Refining an antibody against the exodeoxyribonuclease 7 small subunit

The target is the exodeoxyribonuclease 7 small subunit from Microbacteriaceae: MASTPSTSRVSPGDAPTAGASTAGVSELSYEQARDELIRVVNDLEQGSSTLEQSLALWERGEALARRCEEWLIGAKARLDAARSASLSAANPGA

The starting antibody Fv, with its heavy chain (HC) and light chain (LC) each numbered sequentially: VH: EVQLVQSGAEVKKPGSSVKVSCKASGYTFSVHFMHWVRQAPGQGLEWIGYILPVIDRTKYAQKFQGRVTLTSDKSTSTAYMELSSLRSEDTAVYYCARLNMRYLVFDVWGQGTTVTVSS VL: DIQMTQSPSSLSASVGDRVTITCRASEHIHNQLSWYQQKPGKVPKLLIYNADSLEEGVPSRFSGSGSGTDFTLTISSLQPEDVATYYCQHSLKFPFTFGQGTRLEIK

Computed backbone of the complex, before any changes:
Amino acid sequence: MASTPSTSRVSPGDAPTAGASTAGVSELSYEQARDELIRVVNDLEQGSSTLEQSLALWERGEALARRCEEWLIGAKARLDAARSASLSAANPGA
Amino acid sequence: EVQLVQSGAEVKKPGSSVKVSCKASGYTFSVHFMHWVRQAPGQGLEWIGYILPVIDRTKYAQKFQGRVTLTSDKSTSTAYMELSSLRSEDTAVYYCARLNMRYLVFDVWGQGTTVTVSS
Amino acid sequence: DIQMTQSPSSLSASVGDRVTITCRASEHIHNQLSWYQQKPGKVPKLLIYNADSLEEGVPSRFSGSGSGTDFTLTISSLQPEDVATYYCQHSLKFPFTFGQGTRLEIK
Repeated sequence: MASTPSTSRVSPGDAPTAGASTAGVSELSYEQARDELIRVVNDLEQGSSTLEQSLALWERGEALARRCEEWLIGAKARLDAARSASLSAANPGA
Repeated sequence: EVQLVQSGAEVKKPGSSVKVSCKASGYTFSVHFMHWVRQAPGQGLEWIGYILPVIDRTKYAQKFQGRVTLTSDKSTSTAYMELSSLRSEDTAVYYCARLNMRYLVFDVWGQGTTVTVSS
Repeated sequence: DIQMTQSPSSLSASVGDRVTITCRASEHIHNQLSWYQQKPGKVPKLLIYNADSLEEGVPSRFSGSGSGTDFTLTISSLQPEDVATYYCQHSLKFPFTFGQGTRLEIK
């Protein structure tokens, strides 16, 4: 194993995305989350924040990324369900 | 357990391309930045670029702009680095590394992929 | 891009010596500096993050200090297994560039 000892595995209790820096993320649409994530990454690339602001941007960026992932997982589930329904409609005599 | 497992060594001719894979496991692949770093023989660590898979956001070091392409396949949790127009000075070990966004460090590294460019 | 300059480029010391490696950033990076150890034939391993915070499992003889532009990695009593190249890296903004490395040898 070539990982560092303190971060060699992801603990289920170690995904903290809540707090002031993540306010409102859970209510964003995919497009809203994606567009804001792009802006956060742009800000991180320019390094214009104080240390506290930089860390808050990283926290919010992680929350936005997880929100985007949540939407993409949901979209795949809806597409899979539609495909299954289509196959069932094509074979109604089952 | 978080792991990054890279594809095997490659021997390439100048002018060709190489595509290195990095398969991730043990964490949510799509939401973490994946960085690529190389190390020429006897030299230091050189940053190549990153990808954020969930939105396919990439950034490349200016030195590699136009020759490197970073991609990912979220369904297989695999990141790819393709480097084109290979030269002898591209001979190096290429690493993928996960950015830990909590501490802003590379906390997990792949084992490295040796790319040798020779005529 | 922020340039990271390490000193010295190489260093030879005896077991038990106190070893000091420095890293200078071309801009103010607060405490956003990490140190990595790369033993021969191995992948880099994180030692220090946030300039002075010791990673879990790293021996307590390693310590980091500094802020702003000047940073130091210290090994209080050098051990044979500390033969490696040491790299600093900043995390202020992309790209997260590395220092050129300091090769540490015994004797």

All structures and effects described here are model predictions that have not been checked by experiment.

The first candidate, HC V31→F, is predicted to weaken binding sharply. In CDR-H1, the valine rests against A65, R66 and E69 on a target helix. With phenylalanine, the antibody shifts and this position keeps only E69. The ring is probably too bulky to sit where the compact valine does, and the starting design is retained.

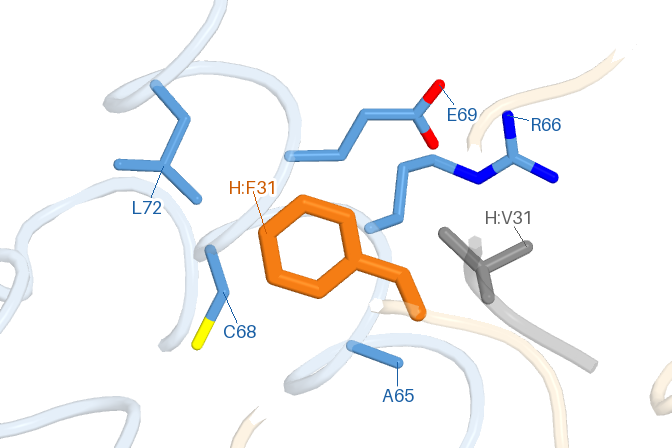
HC V31→F, with the old side chain in gray, the new one in orange, and target residues A65, R66, C68, E69 and L72 in blue. In every panel, a dashed line is a polar contact in that particular model; the description keeps to bonds found in a majority of the models.

HC V54→I, in CDR-H2, is predicted to strengthen binding. Both side chains touch target A65, C68 and E69, although the pose changes. Isoleucine keeps valine's branched shape and adds one carbon, which may fill the space against the helix more snugly. This becomes the best design so far.

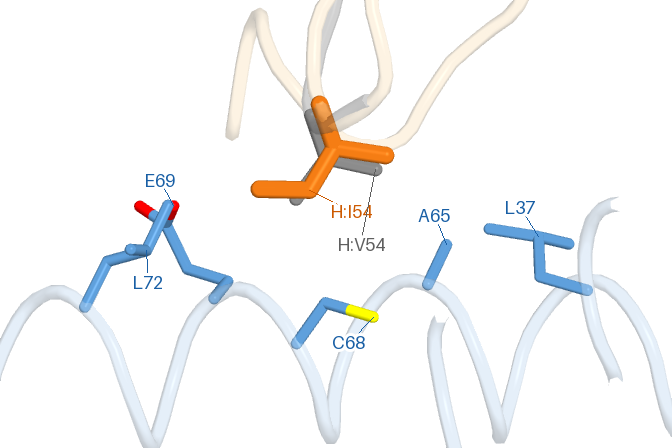
HC V54→I beside target L37, A65, C68, E69 and L72.

With HC V31→Q/Y103→W, binding is expected to be much weaker. Glutamine still reaches target A65, R66 and E69, while in CDR-H3 the tryptophan loses the tyrosine's contact with target R9 and finds no lasting replacement. The cost could come from partly burying a polar amide, from losing R9, or from both. Neither substitution is kept.

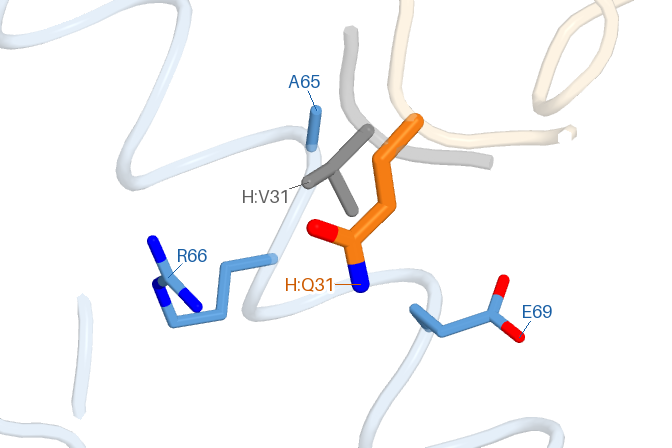
HC V31→Q with target A65, R66 and E69.

HC L104→W, in CDR-H3, is predicted to weaken binding. Leucine lies against target W58, and tryptophan extends that contact to S54 and L55. The antibody also moves, so making room for the larger ring may cost more than the added contacts return. The leucine stays.

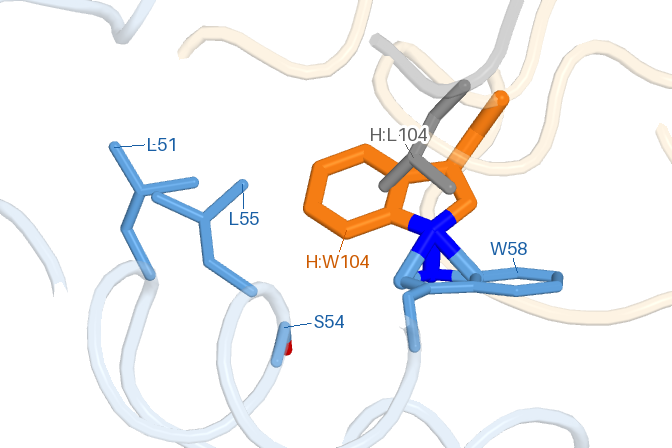
HC L104→W near target L51, S54, L55 and W58.

The pair HC L99→I/LC E55→G lowers predicted affinity. HC L99, in CDR-H3, touches target W58, whereas the isoleucine meets L72 in a shifted pose. In CDR-L2, glycine removes a salt bridge to target R9. LC H30 and LC K93 also lose their contacts with target L51 and G47, respectively. Either substitution could be behind this rearrangement, and both are dropped.

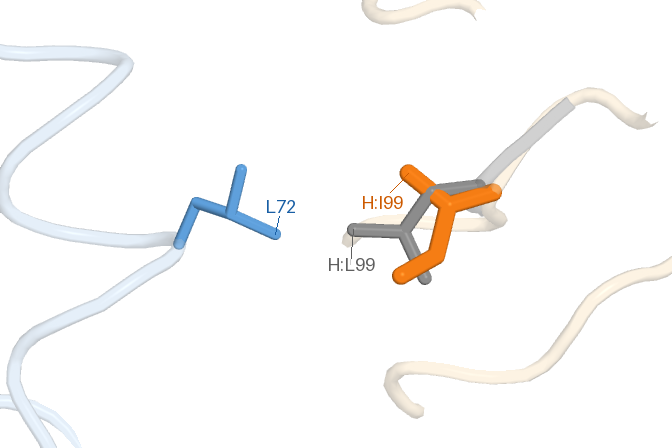
HC L99→I and target L72, with the old binder overlaid on the new pose.

HC V31→I/Y50→K is predicted to strengthen binding. Isoleucine preserves the valine's contacts with target A65, R66 and E69 while offering a little more hydrophobic surface. In CDR-H2, the tyrosine's hydrogen bond to target E45 gives way to a lysine that both lies against that glutamate and forms a salt bridge with it. The charge pairing is a plausible source of the gain, but its share cannot be separated from the isoleucine's. Both substitutions join HC I54 in the best design so far.

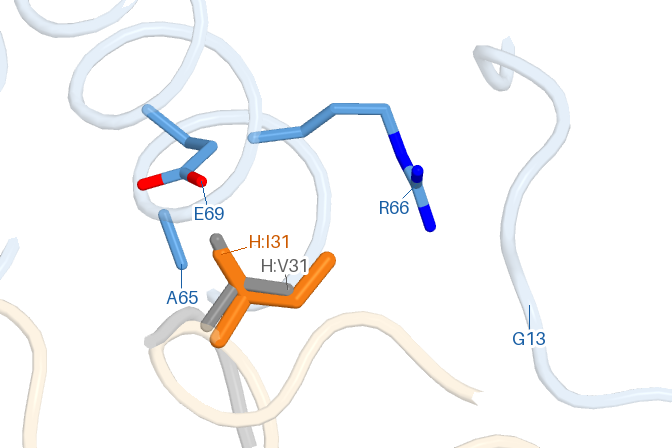
HC V31→I alongside target G13, A65, R66 and E69.

HC I54→Y causes a large drop in predicted binding. Isoleucine sits against target A65, C68 and E69, but the tyrosine variant cannot be placed reliably, so its contacts are unknown. A site that prefers isoleucine to valine may still lack room for an aromatic ring. HC I54 is retained.

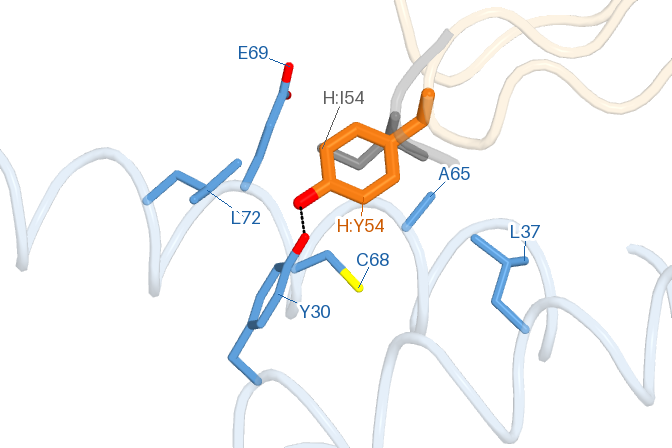
HC I54→Y with target Y30, L37, A65, C68, E69 and L72.

For HC I55→P/LC L54→Y, the prediction is much weaker binding. The CDR-H2 proline touches target L37 and I38, just as isoleucine does, and the CDR-L2 tyrosine reaches target T7 where leucine has no stable partner. However, the pose shifts and LC Q32 loses target L51. Proline's constrained backbone might distort the loop, though the light-chain change could also contribute. The pair is set aside.

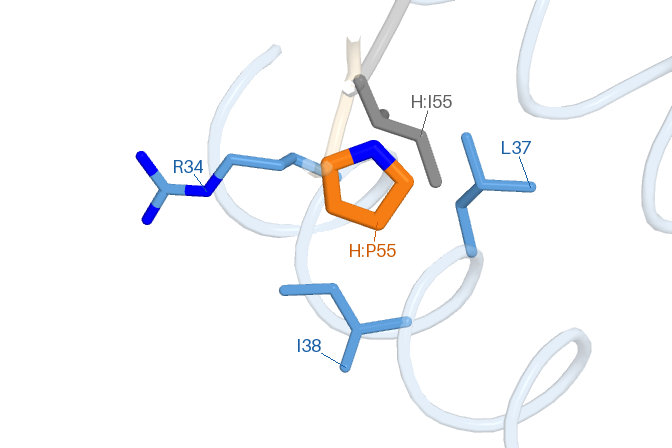
HC I55→P next to target R34, L37 and I38.

HC Y27→W, in CDR-H1, leaves predicted binding essentially unchanged. Tyrosine only grazes target P12, and tryptophan makes no persistent contact. This position seems to contribute little directly to the interface, and the tyrosine stays.

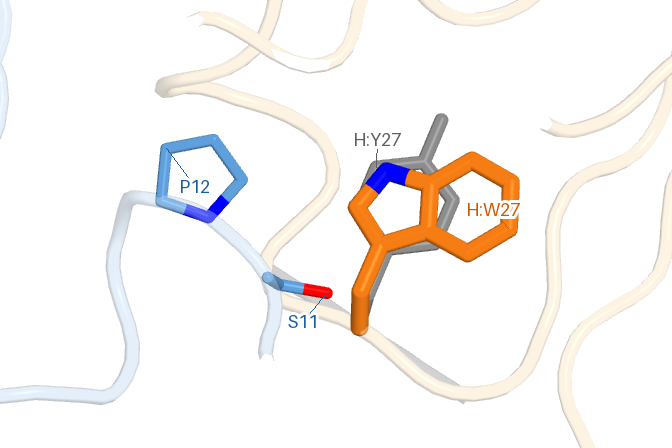
HC Y27→W with target S11 and P12.

HC D107→Y, in CDR-H3, is expected to weaken binding. The aspartate merely brushes target V10, and the tyrosine has no consistent partner. Yet the antibody shifts, separating HC T28 from target E69, HC I55 from target I38, and HC M101 from target E62. The aspartate may matter indirectly, by helping to hold its loop in shape, and it is kept.

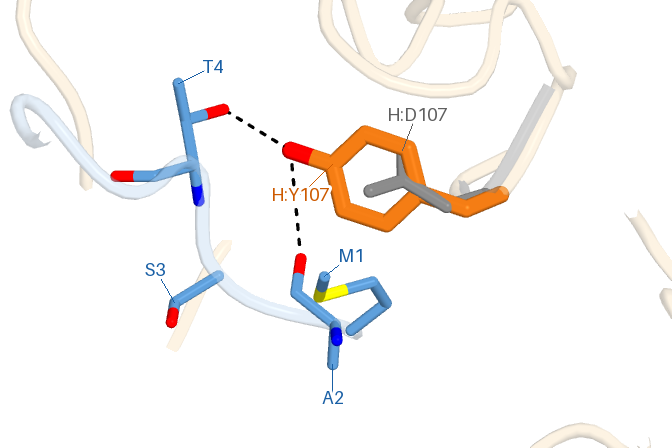
HC D107→Y and target M1, A2, S3 and T4, with the old binder overlaid on the new pose.

In CDR-L3, LC F96→Y is predicted to weaken binding. Tyrosine adds only a hydroxyl group, but the phenylalanine's contact with target W58 disappears. Elsewhere, HC I55 trades target I38 for R34, HC K59 goes from packing against target E45 to forming a salt bridge with it, and HC T28 loses target E69. The polar hydroxyl may be poorly accommodated in the hydrophobic cluster around target W58. The substitution is not carried forward.

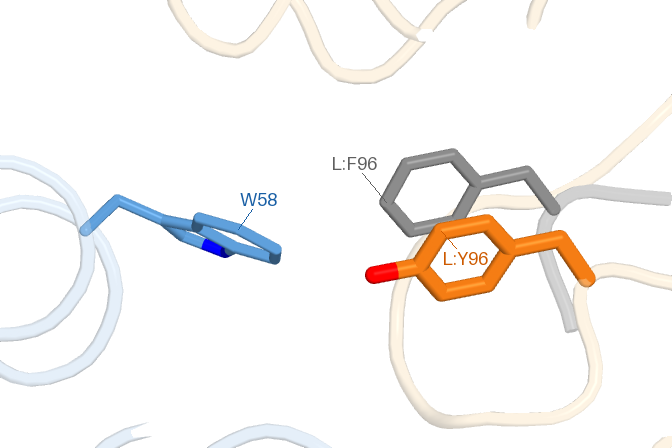
LC F96→Y and target W58.

With HC F33→L, predicted binding falls steeply. This CDR-H1 phenylalanine spans target V41 and W58, while leucine holds on to neither. The pose changes, and LC F96 loses target W58 too. Since both side chains are hydrophobic, the ring's reach and flat face are probably what matter. HC F33 stays.

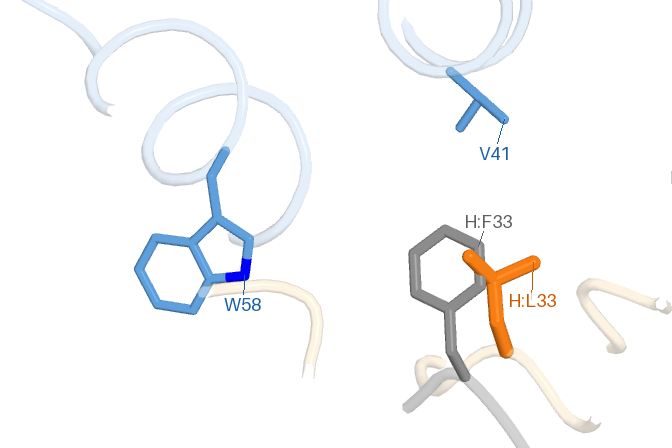
HC F33→L with target V41 and W58.

HC T28→S/R57→D is predicted to weaken binding. In CDR-H1, serine replaces threonine's packing against target E69 with a hydrogen bond. In CDR-H2, the arginine lies on target V41, hydrogen-bonds to N42 and forms a salt bridge with E45. Aspartate gives up all of this and puts a negative charge near E45, and HC K50 also stops packing against that glutamate. Repulsion and the lost arginine contacts are a likely explanation, although the serine's effect is not isolated. Both substitutions are discarded.

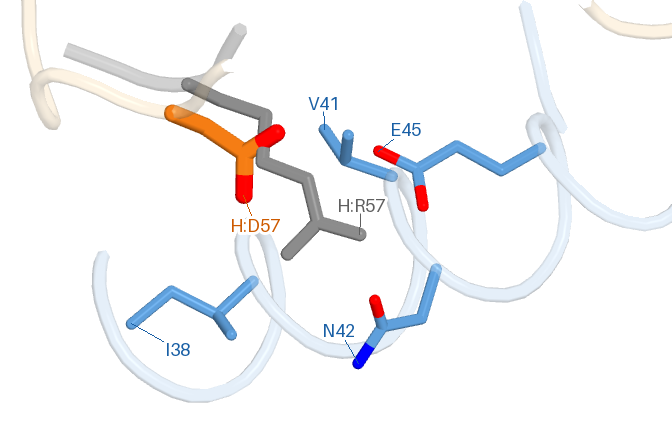
HC R57→D beside target I38, V41, N42 and E45.

The CDR-H3 pair HC M101→N/L104→R is predicted to strengthen binding. Methionine touches target W58 and E62, while asparagine keeps only E62. Arginine takes over the leucine's contact with W58, and HC I31 loses target E69. These contacts do not explain the gain. Arginine can interact favorably with a tryptophan ring, and asparagine may suit an acidic neighbor, but both ideas are conjecture. The two substitutions enter the best design so far.

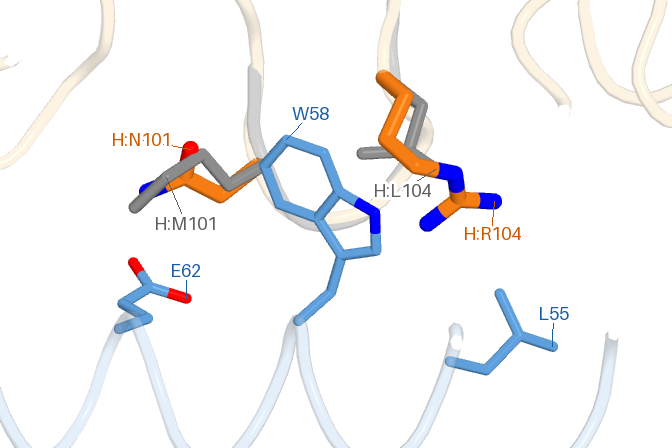
HC M101→N/L104→R with target L55, W58 and E62.

HC I55→Y/R104→G is expected to weaken binding greatly. It replaces the isoleucine on target L37 and I38 and the arginine on target W58, and the resulting pose is too uncertain to interpret. Tyrosine might crowd the helix, while glycine removes a side chain and could loosen CDR-H3. Neither is adopted.

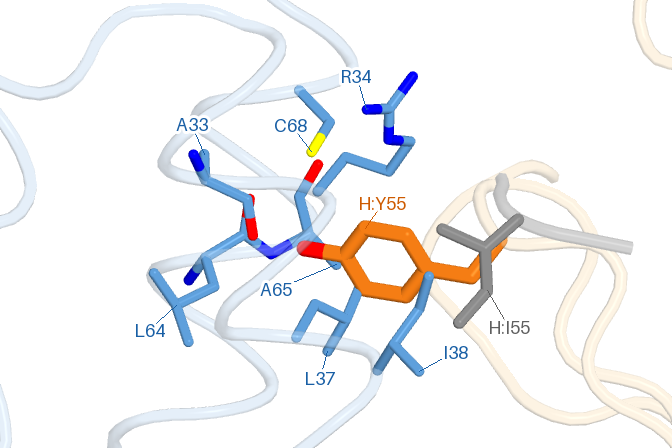
HC I55→Y, overlaid on the earlier design's pose, with target residues including R34, L37, I38 and L64.

In CDR-H2, HC R57→L/K59→W gives far weaker predicted binding. Leucine touches target I38 in place of the arginine's interactions with V41, N42 and E45. Tryptophan keeps the lysine's contact with E45 and adds V41. HC I31 regains target E69, but HC T28, HC I55 and HC N101 lose target E69, I38 and E62, respectively. Removing two positive charges beside a glutamate probably costs more than the new hydrophobic packing supplies, and the pair is dropped.

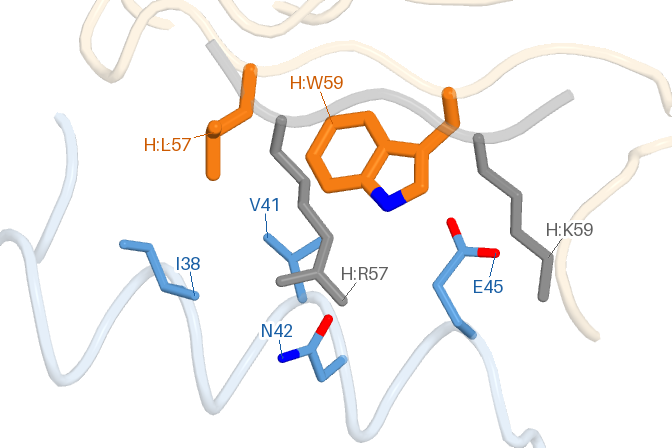
HC R57→L/K59→W near target I38, V41, N42 and E45.

The best design overall carries HC V31→I/Y50→K/V54→I/M101→N/L104→R with an unchanged light chain. It is predicted to bind much more strongly than the starting antibody, and its interface is modelled with confidence.

Its sequence: VH: EVQLVQSGAEVKKPGSSVKVSCKASGYTFSIHFMHWVRQAPGQGLEWIGKILPIIDRTKYAQKFQGRVTLTSDKSTSTAYMELSSLRSEDTAVYYCARLNNRYRVFDVWGQGTTVTVSS VL: DIQMTQSPSSLSASVGDRVTITCRASEHIHNQLSWYQQKPGKVPKLLIYNADSLEEGVPSRFSGSGSGTDFTLTISSLQPEDVATYYCQHSLKFPFTFGQGTRLEIK

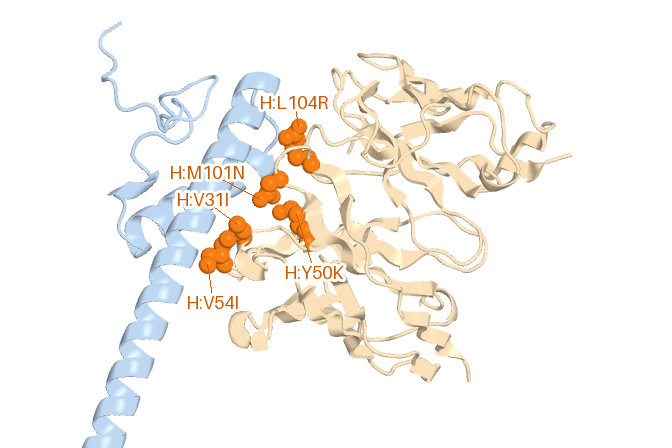
The final complex, with the target in pale blue, the binder in pale orange, and side chains that differ from the start as orange spheres.

The predictions favor a binder that surrounds target W58 with aromatic and hydrophobic side chains, here HC F33, HC L99, LC F94 and LC F96. Phenylalanine is preferred to leucine at HC 33 and to tyrosine at LC 96. Nearby, HC N101 and HC R104 are favored as a pair against target E62 and W58, while tryptophan at HC 104 is disfavored. LC H30, LC Q32 and LC L92 cover target L51, though their preferences are untested.

Around target E45, the predictions favor positive charge. HC K50 and HC R57 form salt bridges, HC K59 packs alongside, and the arginine also engages target V41 and N42. Candidates with an acidic or hydrophobic residue at HC 57 fare worse, each alongside a second substitution.

Along target A65 to E69, branched aliphatic side chains do best. The evidence for isoleucine is direct at HC 54 and comes from a paired change at HC 31. HC L52 and HC I55 bring similar chemistry to the patch at target L37 and I38. The predictions argue against aromatic rings at HC 31 and HC 54, against tyrosine in place of HC D107, and, more tentatively, against proline or tyrosine at HC 55.